# Mutational analysis of a minibinder against EsxC

The target is the ESAT-6-like protein EsxC from Mycobacteriaceae.

Target sequence: MADQITYNPAAVSDFATDVGSRAGQLHEIHEDTSNKTNALQEFFAGHGAQGFFDAQAQMLSGLQGLIETVGQHGTTTSHVLDNALGTDQAISGLF

Starting binder sequence: MKKEDQIKAAKLADEIEGRTKEFFAIAVDLQKQGNKNGLHMDNEVPDKVKVVYDIGMYAVSLIREVLVEESN

Co-folded model of the target and the binder:
Amino acid sequence: MADQITYNPAAVSDFATDVGSRAGQLHEIHEDTSNKTNALQEFFAGHGAQGFFDAQAQMLSGLQGLIETVGQHGTTTSHVLDNALGTDQAISGLF
Amino acid sequence: MKKEDQIKAAKLADEIEGRTKEFFAIAVDLQKQGNKNGLHMDNEVPDKVKVVYDIGMYAVSLIREVLVEESN
């Protein structure tokens, strides 16, 4: 069977590294988007664009929450690796 | 609004749109990679990604409407 053992240390470590890299990319996107939103504010202060700025604030807040969630998945991946190395029987029973 | 400022603001709106699409692609790809490795990401991540994306695209549409009105 195409059994990708979740406690293969190399594969789990590679995925955890990729999650960390992707979290960094999302963080950079958040920073860049925030800076660009602030730059737009200079053109529209008091000009009836408040709906845009309210929506952008909600989007940026939601993106920050997603970045935190992605970081938690990376941490969980590392803990699964540690457990798999210590409790083969429990993990093997799941597959 | 000055024409120079309209051009700058339109470019910023285009860039914000591109970044919004970019984060969506990253989040979807992470979900796919996690599932391939037998590590299930929370179902809430896909729902939240869609909501955040929709809000971001809505915001882009709003500022573009203002820019169109300013350019007429």
């Amino acid at each position: 069977m195409a059994d990708q053992i979740t406690y293969n240390p190399a594969a789990v470590s590679d995925f955890a590294t990729d999650v960390g890299s992707r979290a960094g990319q999302l963080h950079e996107i958040h920073e860049d988007t925030s800076n660009k939103t602030n730059a737009l504010q200079e053109f529209f202060a008091g000009h009836g664009a408040q709906g845009f700025f309210d929506a952008q604030a909600q989007m940026l807040s939601g993106l920050q929450g997603l970045i935190e969630t992605v970081g938690q998945h990376g941490t969980t991946t590392s803990h699964v690796l540690d457990n798999a190395l210590g409790t083969d029987q429990a993990i093997s029973g799941l597959f | 609004m000055k024409k120079e400022d309209q051009i700058k603001a339109a470019k910023l709106a285009d860039e914000i749109e591109g970044r919004t699409k970019e984060f969506f692609a990253i989040a979807v790809d992470l979900q796919k990679q996690g599932n391939k490795n037998g590590l299930h990401m929370d179902n809430e991540v896909p729902d939240k990604v869609k909501v955040v994306y929709d809000i971001g695209m809505y915001a882009v549409s709003l500022i573009r409407e203002v820019l169109v009105e300013e350019s007429n």

All structures and mutational effects described here come from computation, not from experiment.

## 1. Ile63 to Arg

Mutating Ile63 to Arg, in the binder's second helix, is predicted to destabilize the complex severely. Both side chains lie against target Phe44 and Phe52. The likely cost is therefore chemical: arginine brings a charge to aromatic rings that offer little compensation for the water it must shed. Ile63 is retained.

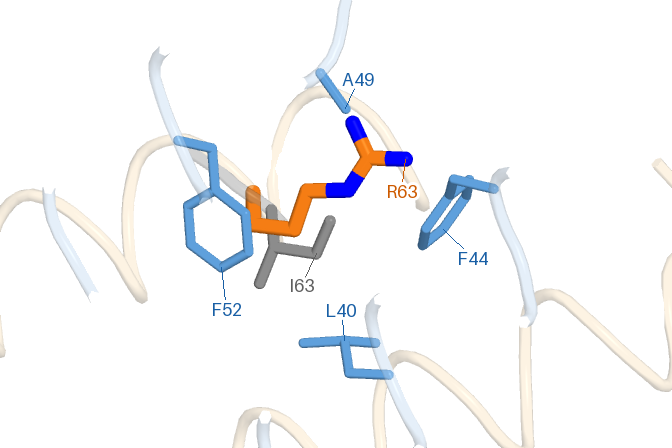
Ile63 to Arg beside target Leu40, Phe44, Ala49 and Phe52, with the old side chain gray, the new one orange and target residues blue. Here and below, any dashes link polar atoms that lie close in one sampled model; some don't hold up in repeat predictions, and the text doesn't count them.

## 2. Glu70 to Ala

Glu70 to Ala, near the end of the second helix, leaves the predicted stability essentially unchanged. Neither residue makes a lasting contact with EsxC, so removing the carboxylate appears to cost the interface nothing. The starting sequence remains the best design so far.

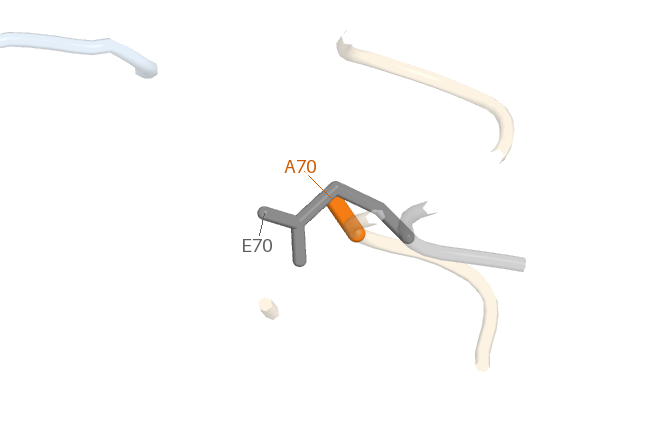
Glu70 to Ala, with no target residue near enough to be shown.

## 3. Ala59 to Gly and Leu67 to Ile

Together, Ala59 to Gly and Leu67 to Ile in the second helix are predicted to have little effect. Without its methyl group, binder position 59 only grazes target Phe52, Ala55 and Gln56, while isoleucine preserves the leucine's hydrophobic contact with target Phe44. Neither mutation is kept.

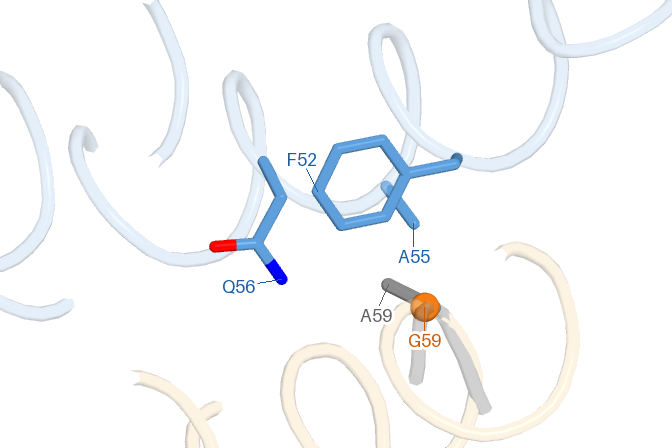
Ala59 to Gly, shown with target Phe52, Ala55 and Gln56.

## 4. Phe23 to Met

Phe23 to Met, in the first helix, is predicted neither to stabilize nor to destabilize the complex appreciably. The ring touches target Ile29, Met59 and Leu63, whereas methionine touches target Leu26 and Ile29. Binder Lys48 also gains a hydrogen bond to target Thr69. One set of contacts seems to substitute for another, and the starting design stands.

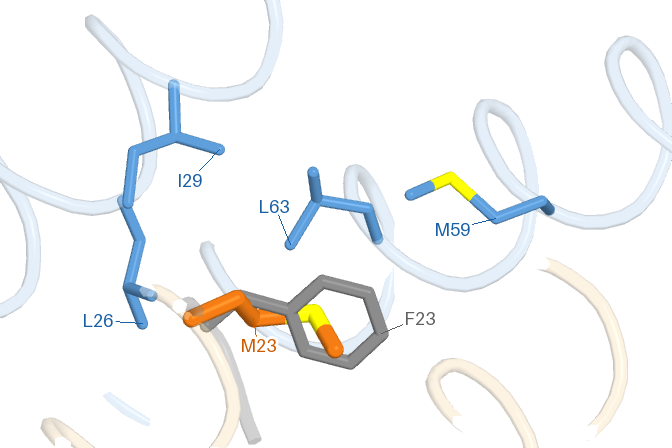
Phe23 to Met among target Leu26, Ile29, Met59 and Leu63.

## 5. Phe23 to Met and Val49 to Gly

Combining Phe23 to Met with Val49 to Gly, in the second helix, is predicted to stabilize the complex. Target Leu66, previously in contact with binder Val49, is only brushed by the glycine and now meets binder Met23, which also touches target Leu26 and Ile29. Binder Leu39 gains target Tyr7 and Val12, and binder Glu44 reaches target Thr69.

Because Phe23 to Met alone is neutral, the gain depends on the glycine, possibly in cooperation with the methionine. Removing the branched valine may let the surrounding binder surface settle closer to EsxC. This mutant becomes the best design so far.

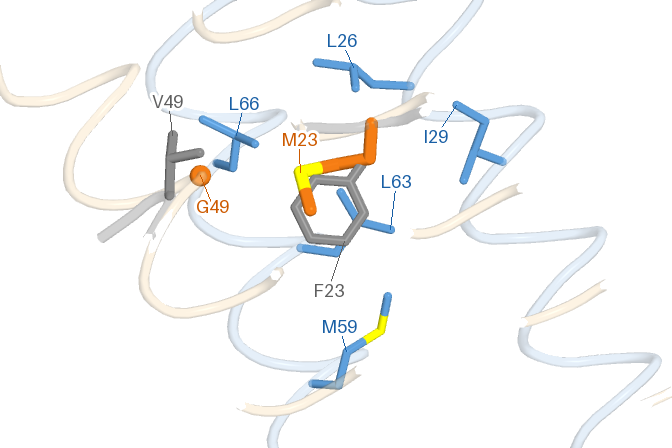
Phe23 to Met and Val49 to Gly, with target Leu26, Ile29, Met59, Leu63 and Leu66.

## 6. Met23 to Ile

Predicted stability is about the same after mutating Met23 to Ile. The branched side chain keeps target Leu26 and Ile29 and exchanges target Leu66 for Leu63, while binder Thr20 loses target Met59. This aliphatic patch apparently accepts several nonpolar shapes. Met23 stays.

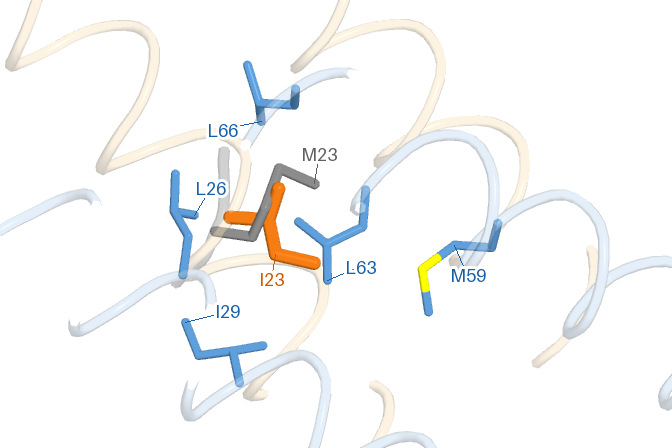
Met23 to Ile among target Leu26, Ile29, Met59, Leu63 and Leu66.

## 7. Thr20 to Phe and Leu30 to Trp

The first-helix pair Thr20 to Phe and Leu30 to Trp is predicted to destabilize the complex. Phenylalanine keeps target Met59 and adds Thr33; tryptophan keeps target Val19, Arg22 and Val70 and adds His73. However, binder Glu22 loses target Ile29, and binder Leu39 loses target Tyr7.

The larger rings may displace neighboring parts of the interface, outweighing both their new contacts and the separation of like charges on binder Asp29 and target Asp18. The penalty cannot be assigned to either mutation alone, and both are dropped.

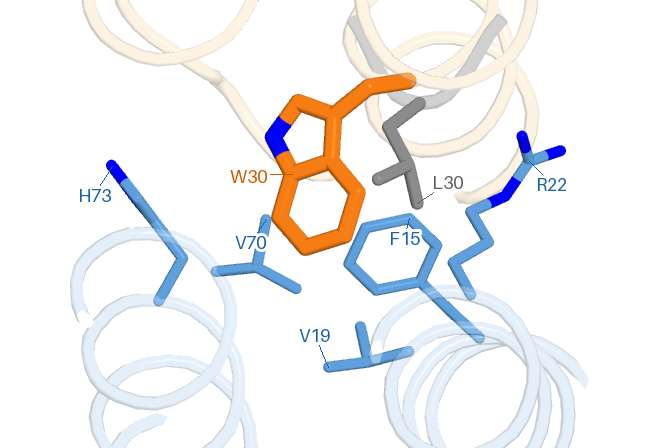
Leu30 to Trp, shown with target Phe15, Val19, Arg22, Val70 and His73.

## 8. Gly49 to Tyr

A less stable complex is predicted for Gly49 to Tyr. The ring restores direct packing against target Leu66, but binder Leu39 loses target Val12, and target Thr69 loses both its contact with binder Glu44 and its hydrogen bond from binder Lys48. With glycine outperforming both valine and tyrosine, bulk here plausibly acts as a spacer between the proteins. Gly49 is retained.

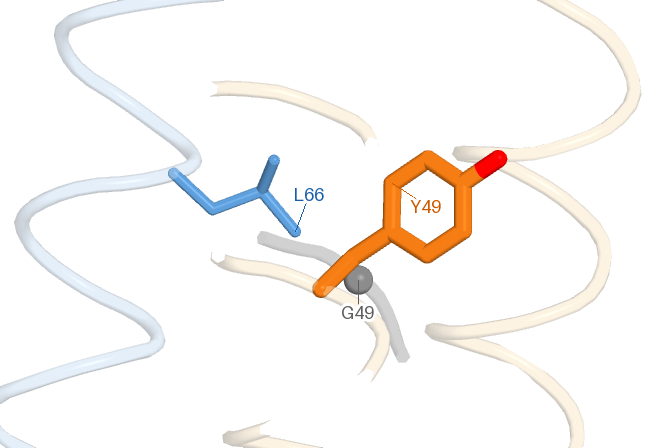
Gly49 to Tyr next to target Leu66.

## 9. Gly34 to Tyr and Leu39 to His

Gly34 to Tyr, at the end of the first helix, and Leu39 to His, in the following loop, produce no clear change in predicted stability. Tyrosine rests against target Phe15, which glycine hardly reaches. Histidine keeps target Phe15 but gives up Tyr7 and Val12.

Target Asp18 gains a hydrogen bond from binder Gln33 and is no longer close to binder Asp29, while binder Met41 and Lys48 lose target Phe15 and Leu66, respectively. Gains and losses may cancel, and the pair is not carried forward.

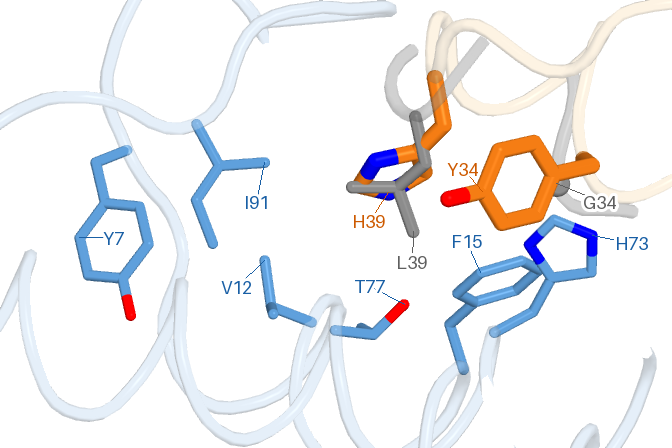
Leu39 to His and Gly34 to Tyr, with target Tyr7, Val12, Phe15, His73, Thr77 and Ile91.

## 10. Lys21 to Glu and Asn43 to Asp

The mutant carrying Lys21 to Glu in the first helix and Asn43 to Asp in the second is predicted to form a similarly stable complex. Neither position engages EsxC consistently before or after mutation, which probably explains why the added negative charge matters so little. Neither change is adopted.

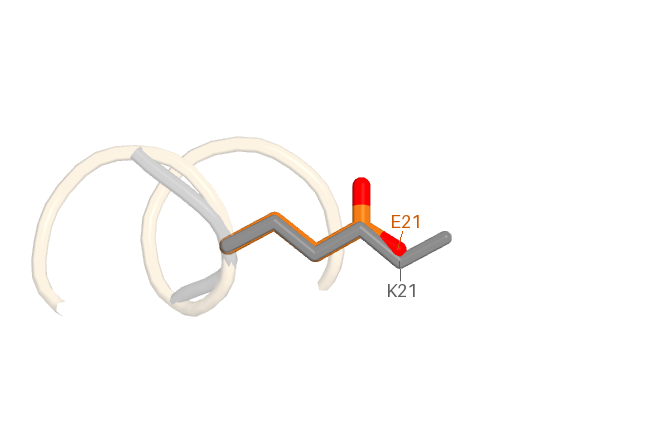
Lys21 to Glu, with no target residue within drawing range.

## 11. Val52 to Ile

Val52 to Ile, in the second helix, is predicted to be neutral. Isoleucine preserves the contacts with target Met59, Gly62 and Leu63 and extends to Leu66. The site seems to have room for an extra carbon without rewarding it, and Val52 remains.

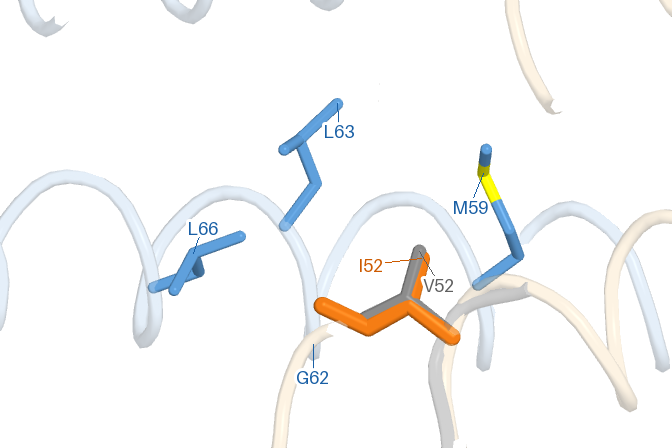
Val52 to Ile against target Met59, Gly62, Leu63 and Leu66.

## 12. Val52 to Tyr and Ile55 to Val

Introducing Val52 to Tyr with Ile55 to Val, one helical turn away, is predicted to destabilize the complex. Tyrosine keeps target Met59 and Gly62 but loses Leu63; valine keeps target Ala55 and Met59 but loses Gln58. Binder Lys48 also parts from target Leu66. An oversized ring, a shortened neighbor or both could be responsible, and the pair is set aside.

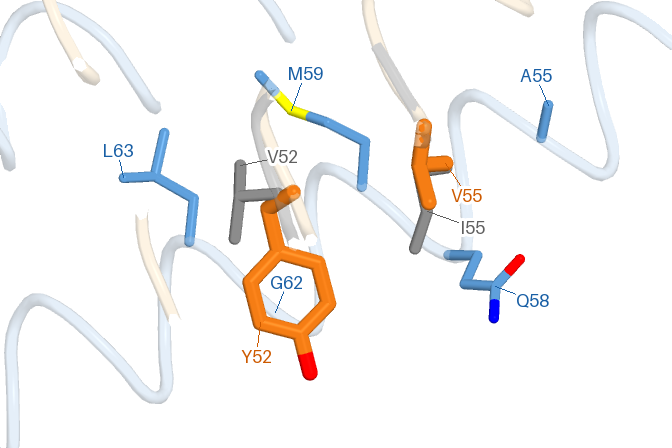
Val52 to Tyr and Ile55 to Val, with target Ala55, Gln58, Met59, Gly62 and Leu63.

## 13. Met23 to His and Ile63 to Thr

Met23 to His together with Ile63 to Thr is predicted to destabilize the complex strongly. Histidine retains target Ile29 but trades Leu26 and Leu66 for Leu63. Threonine still touches target Phe44 and Phe52 and adds Leu40. Elsewhere, binder Thr20 loses target Met59 and binder Tyr58 gains target Ala55.

Both mutations put polar groups against hydrophobic surfaces, a probable source of the penalty, although their separate shares are unknown. Neither is kept.

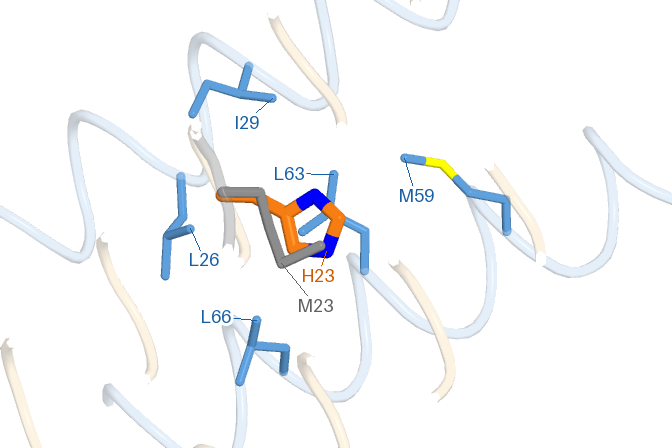
Met23 to His among target Leu26, Ile29, Met59, Leu63 and Leu66.

## 14. Leu62 to Ser

Little change in stability is predicted for Leu62 to Ser in the second helix. Leucine lies against target Gly51 and Phe52, which serine only skims. Binder Tyr58 gains target Ala55, while binder Ala9 loses target Phe44. The leucine's packing thus appears dispensable, but its removal offers no advantage and Leu62 stays.

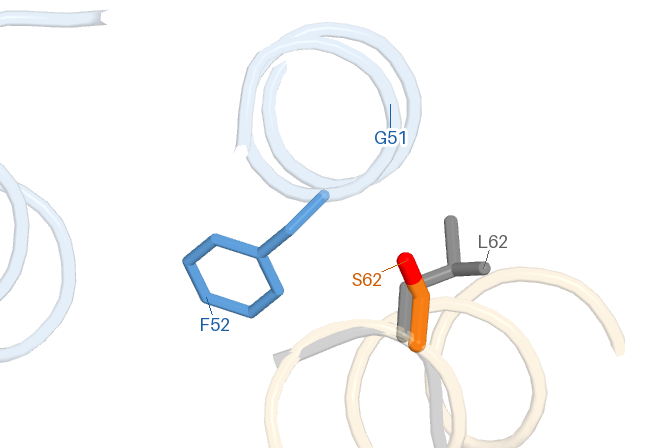
Leu62 to Ser beside target Gly51 and Phe52.

## 15. Leu67 to Trp

Late in the second helix, Leu67 to Trp is predicted to destabilize the complex. Leucine contacts target Phe44, whereas tryptophan finds no consistent partner, perhaps because the indole does not fit. Binder Ala9 also loses target Phe44, and binder Leu39 loses target Tyr7. New contacts from binder Tyr58 and Val66 to target Ala55 and Gly48, respectively, evidently do not compensate. Leu67 is retained.

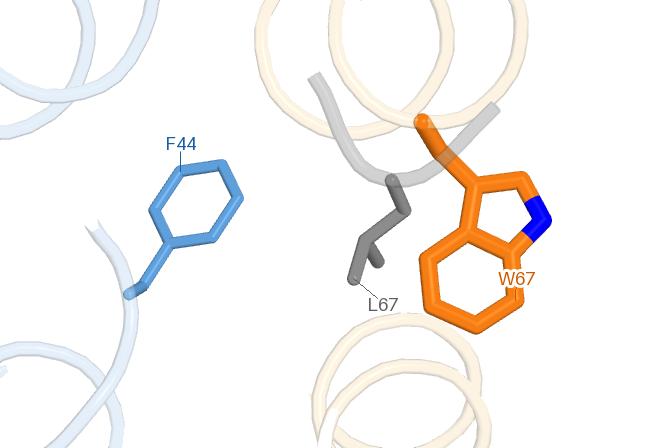
Leu67 to Trp, shown with target Phe44.

## 16. Asp42 to Phe

Asp42 to Phe, near the start of the second helix, is predicted to stabilize the complex. Aspartate makes only marginal contact with target His73, whereas the ring nestles against target Phe15, Val19 and His73. Binder Met41 leaves target Phe15 for Thr76 and forms a backbone hydrogen bond to target His73. Binder Leu39 exchanges target Val12 for Thr77, and binder Lys48 loses target Leu66.

The benefit probably comes from covering a largely nonpolar patch that a short, charged side chain cannot use. This mutant becomes the best design so far.

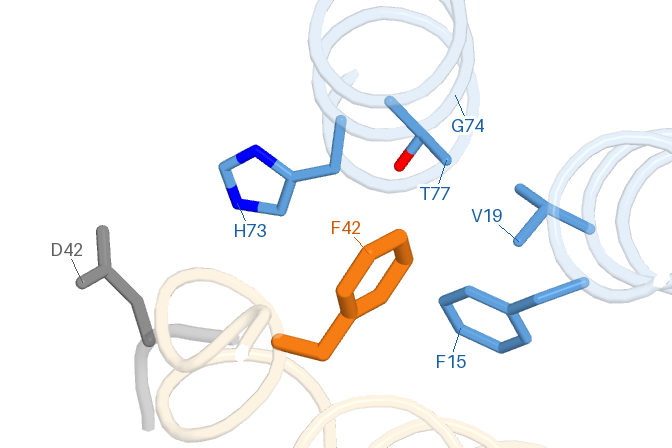
Asp42 to Phe, with the previous binder superimposed on the new pose, beside target Phe15, Val19, His73, Gly74 and Thr77.

## 17. Glu70 to Ala

In the Phe42 background, Glu70 to Ala has no appreciable effect on predicted stability. Glutamate just brushes His47 in a target loop, and alanine has no persistent contact. So peripheral an interaction seems to contribute little, and Glu70 is left in place.

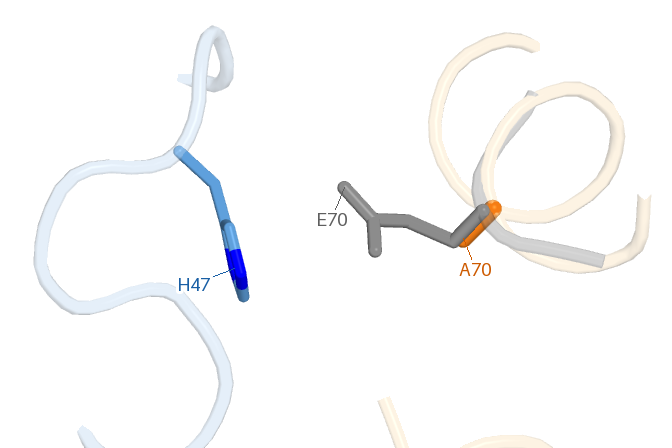
Glu70 to Ala near target His47.

## 18. Ile63 to Lys

Ile63 to Lys is predicted to destabilize the complex. Lysine maintains contact with target Phe44 and Phe52, while binder Ile16 loses target Thr33. As with arginine, a charged side chain appears poorly suited to this aromatic patch even when it touches the same residues. Ile63 is retained.

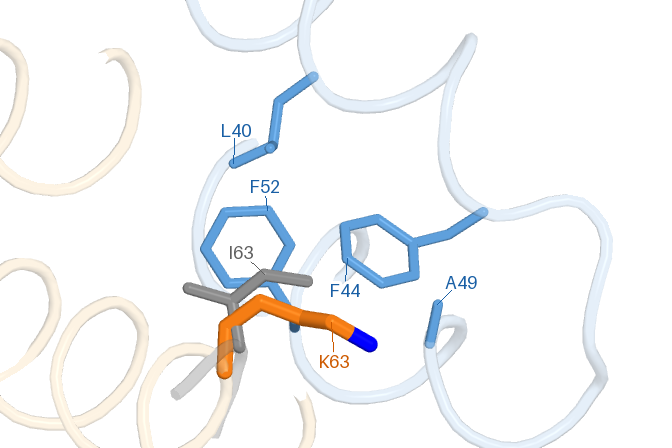
Ile63 to Lys beside target Leu40, Phe44, Ala49 and Phe52.

## Final design and interface preferences

The best design overall is mutant 16, which carries Phe23 to Met, Asp42 to Phe and Val49 to Gly. Its interface is modelled with confidence, and its complex is predicted to be far more stable than that of the starting design.

Final binder sequence: MKKEDQIKAAKLADEIEGRTKEMFAIAVDLQKQGNKNGLHMFNEVPDKGKVVYDIGMYAVSLIREVLVEESN

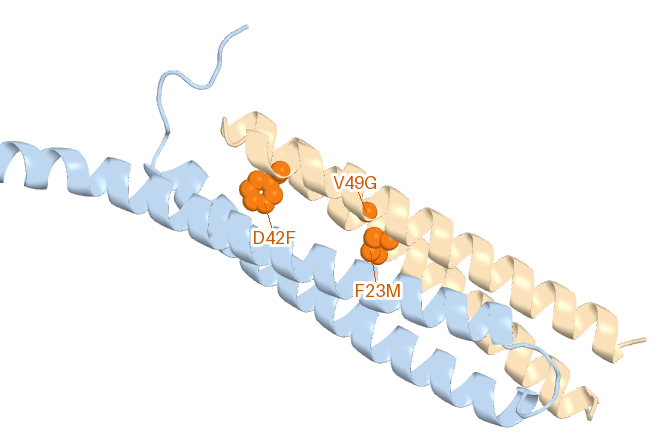
The final complex, with the target pale blue, the binder pale orange and side chains that differ from the start as orange spheres.

The predictions favor a binder that lays well-fitted nonpolar side chains along the EsxC helices. At one end, binder position 42 benefits from phenylalanine against target Phe15, Val19 and His73. At the other, aliphatic residues suit the target's rings: binder Ile63 against target Phe44 and Phe52, and binder Leu67 against target Phe44. In between, binder position 23 accepts Met, Ile or, in the starting background, Phe against target Ile29 and its neighbors. Binder position 52 accepts Val or Ile, and position 49, facing target Leu66, does best with glycine among the residues tried.

The modelled interface also includes salt bridges from binder Glu15 to target Lys36, binder Arg19 to target Glu28 and Asp32, and binder Asp29 to target Arg22, although no mutant tests them. Binder positions 21, 43, 62 and 70 appear indifferent to the changes tried.

The predictions disfavor positive charge at binder position 63 and large aromatic residues at 49 and 67. On the weaker evidence of paired mutations, they also disfavor polar residues at 23 and 63, large rings at 20 and 30, and tyrosine at 52 alongside a shortened residue 55.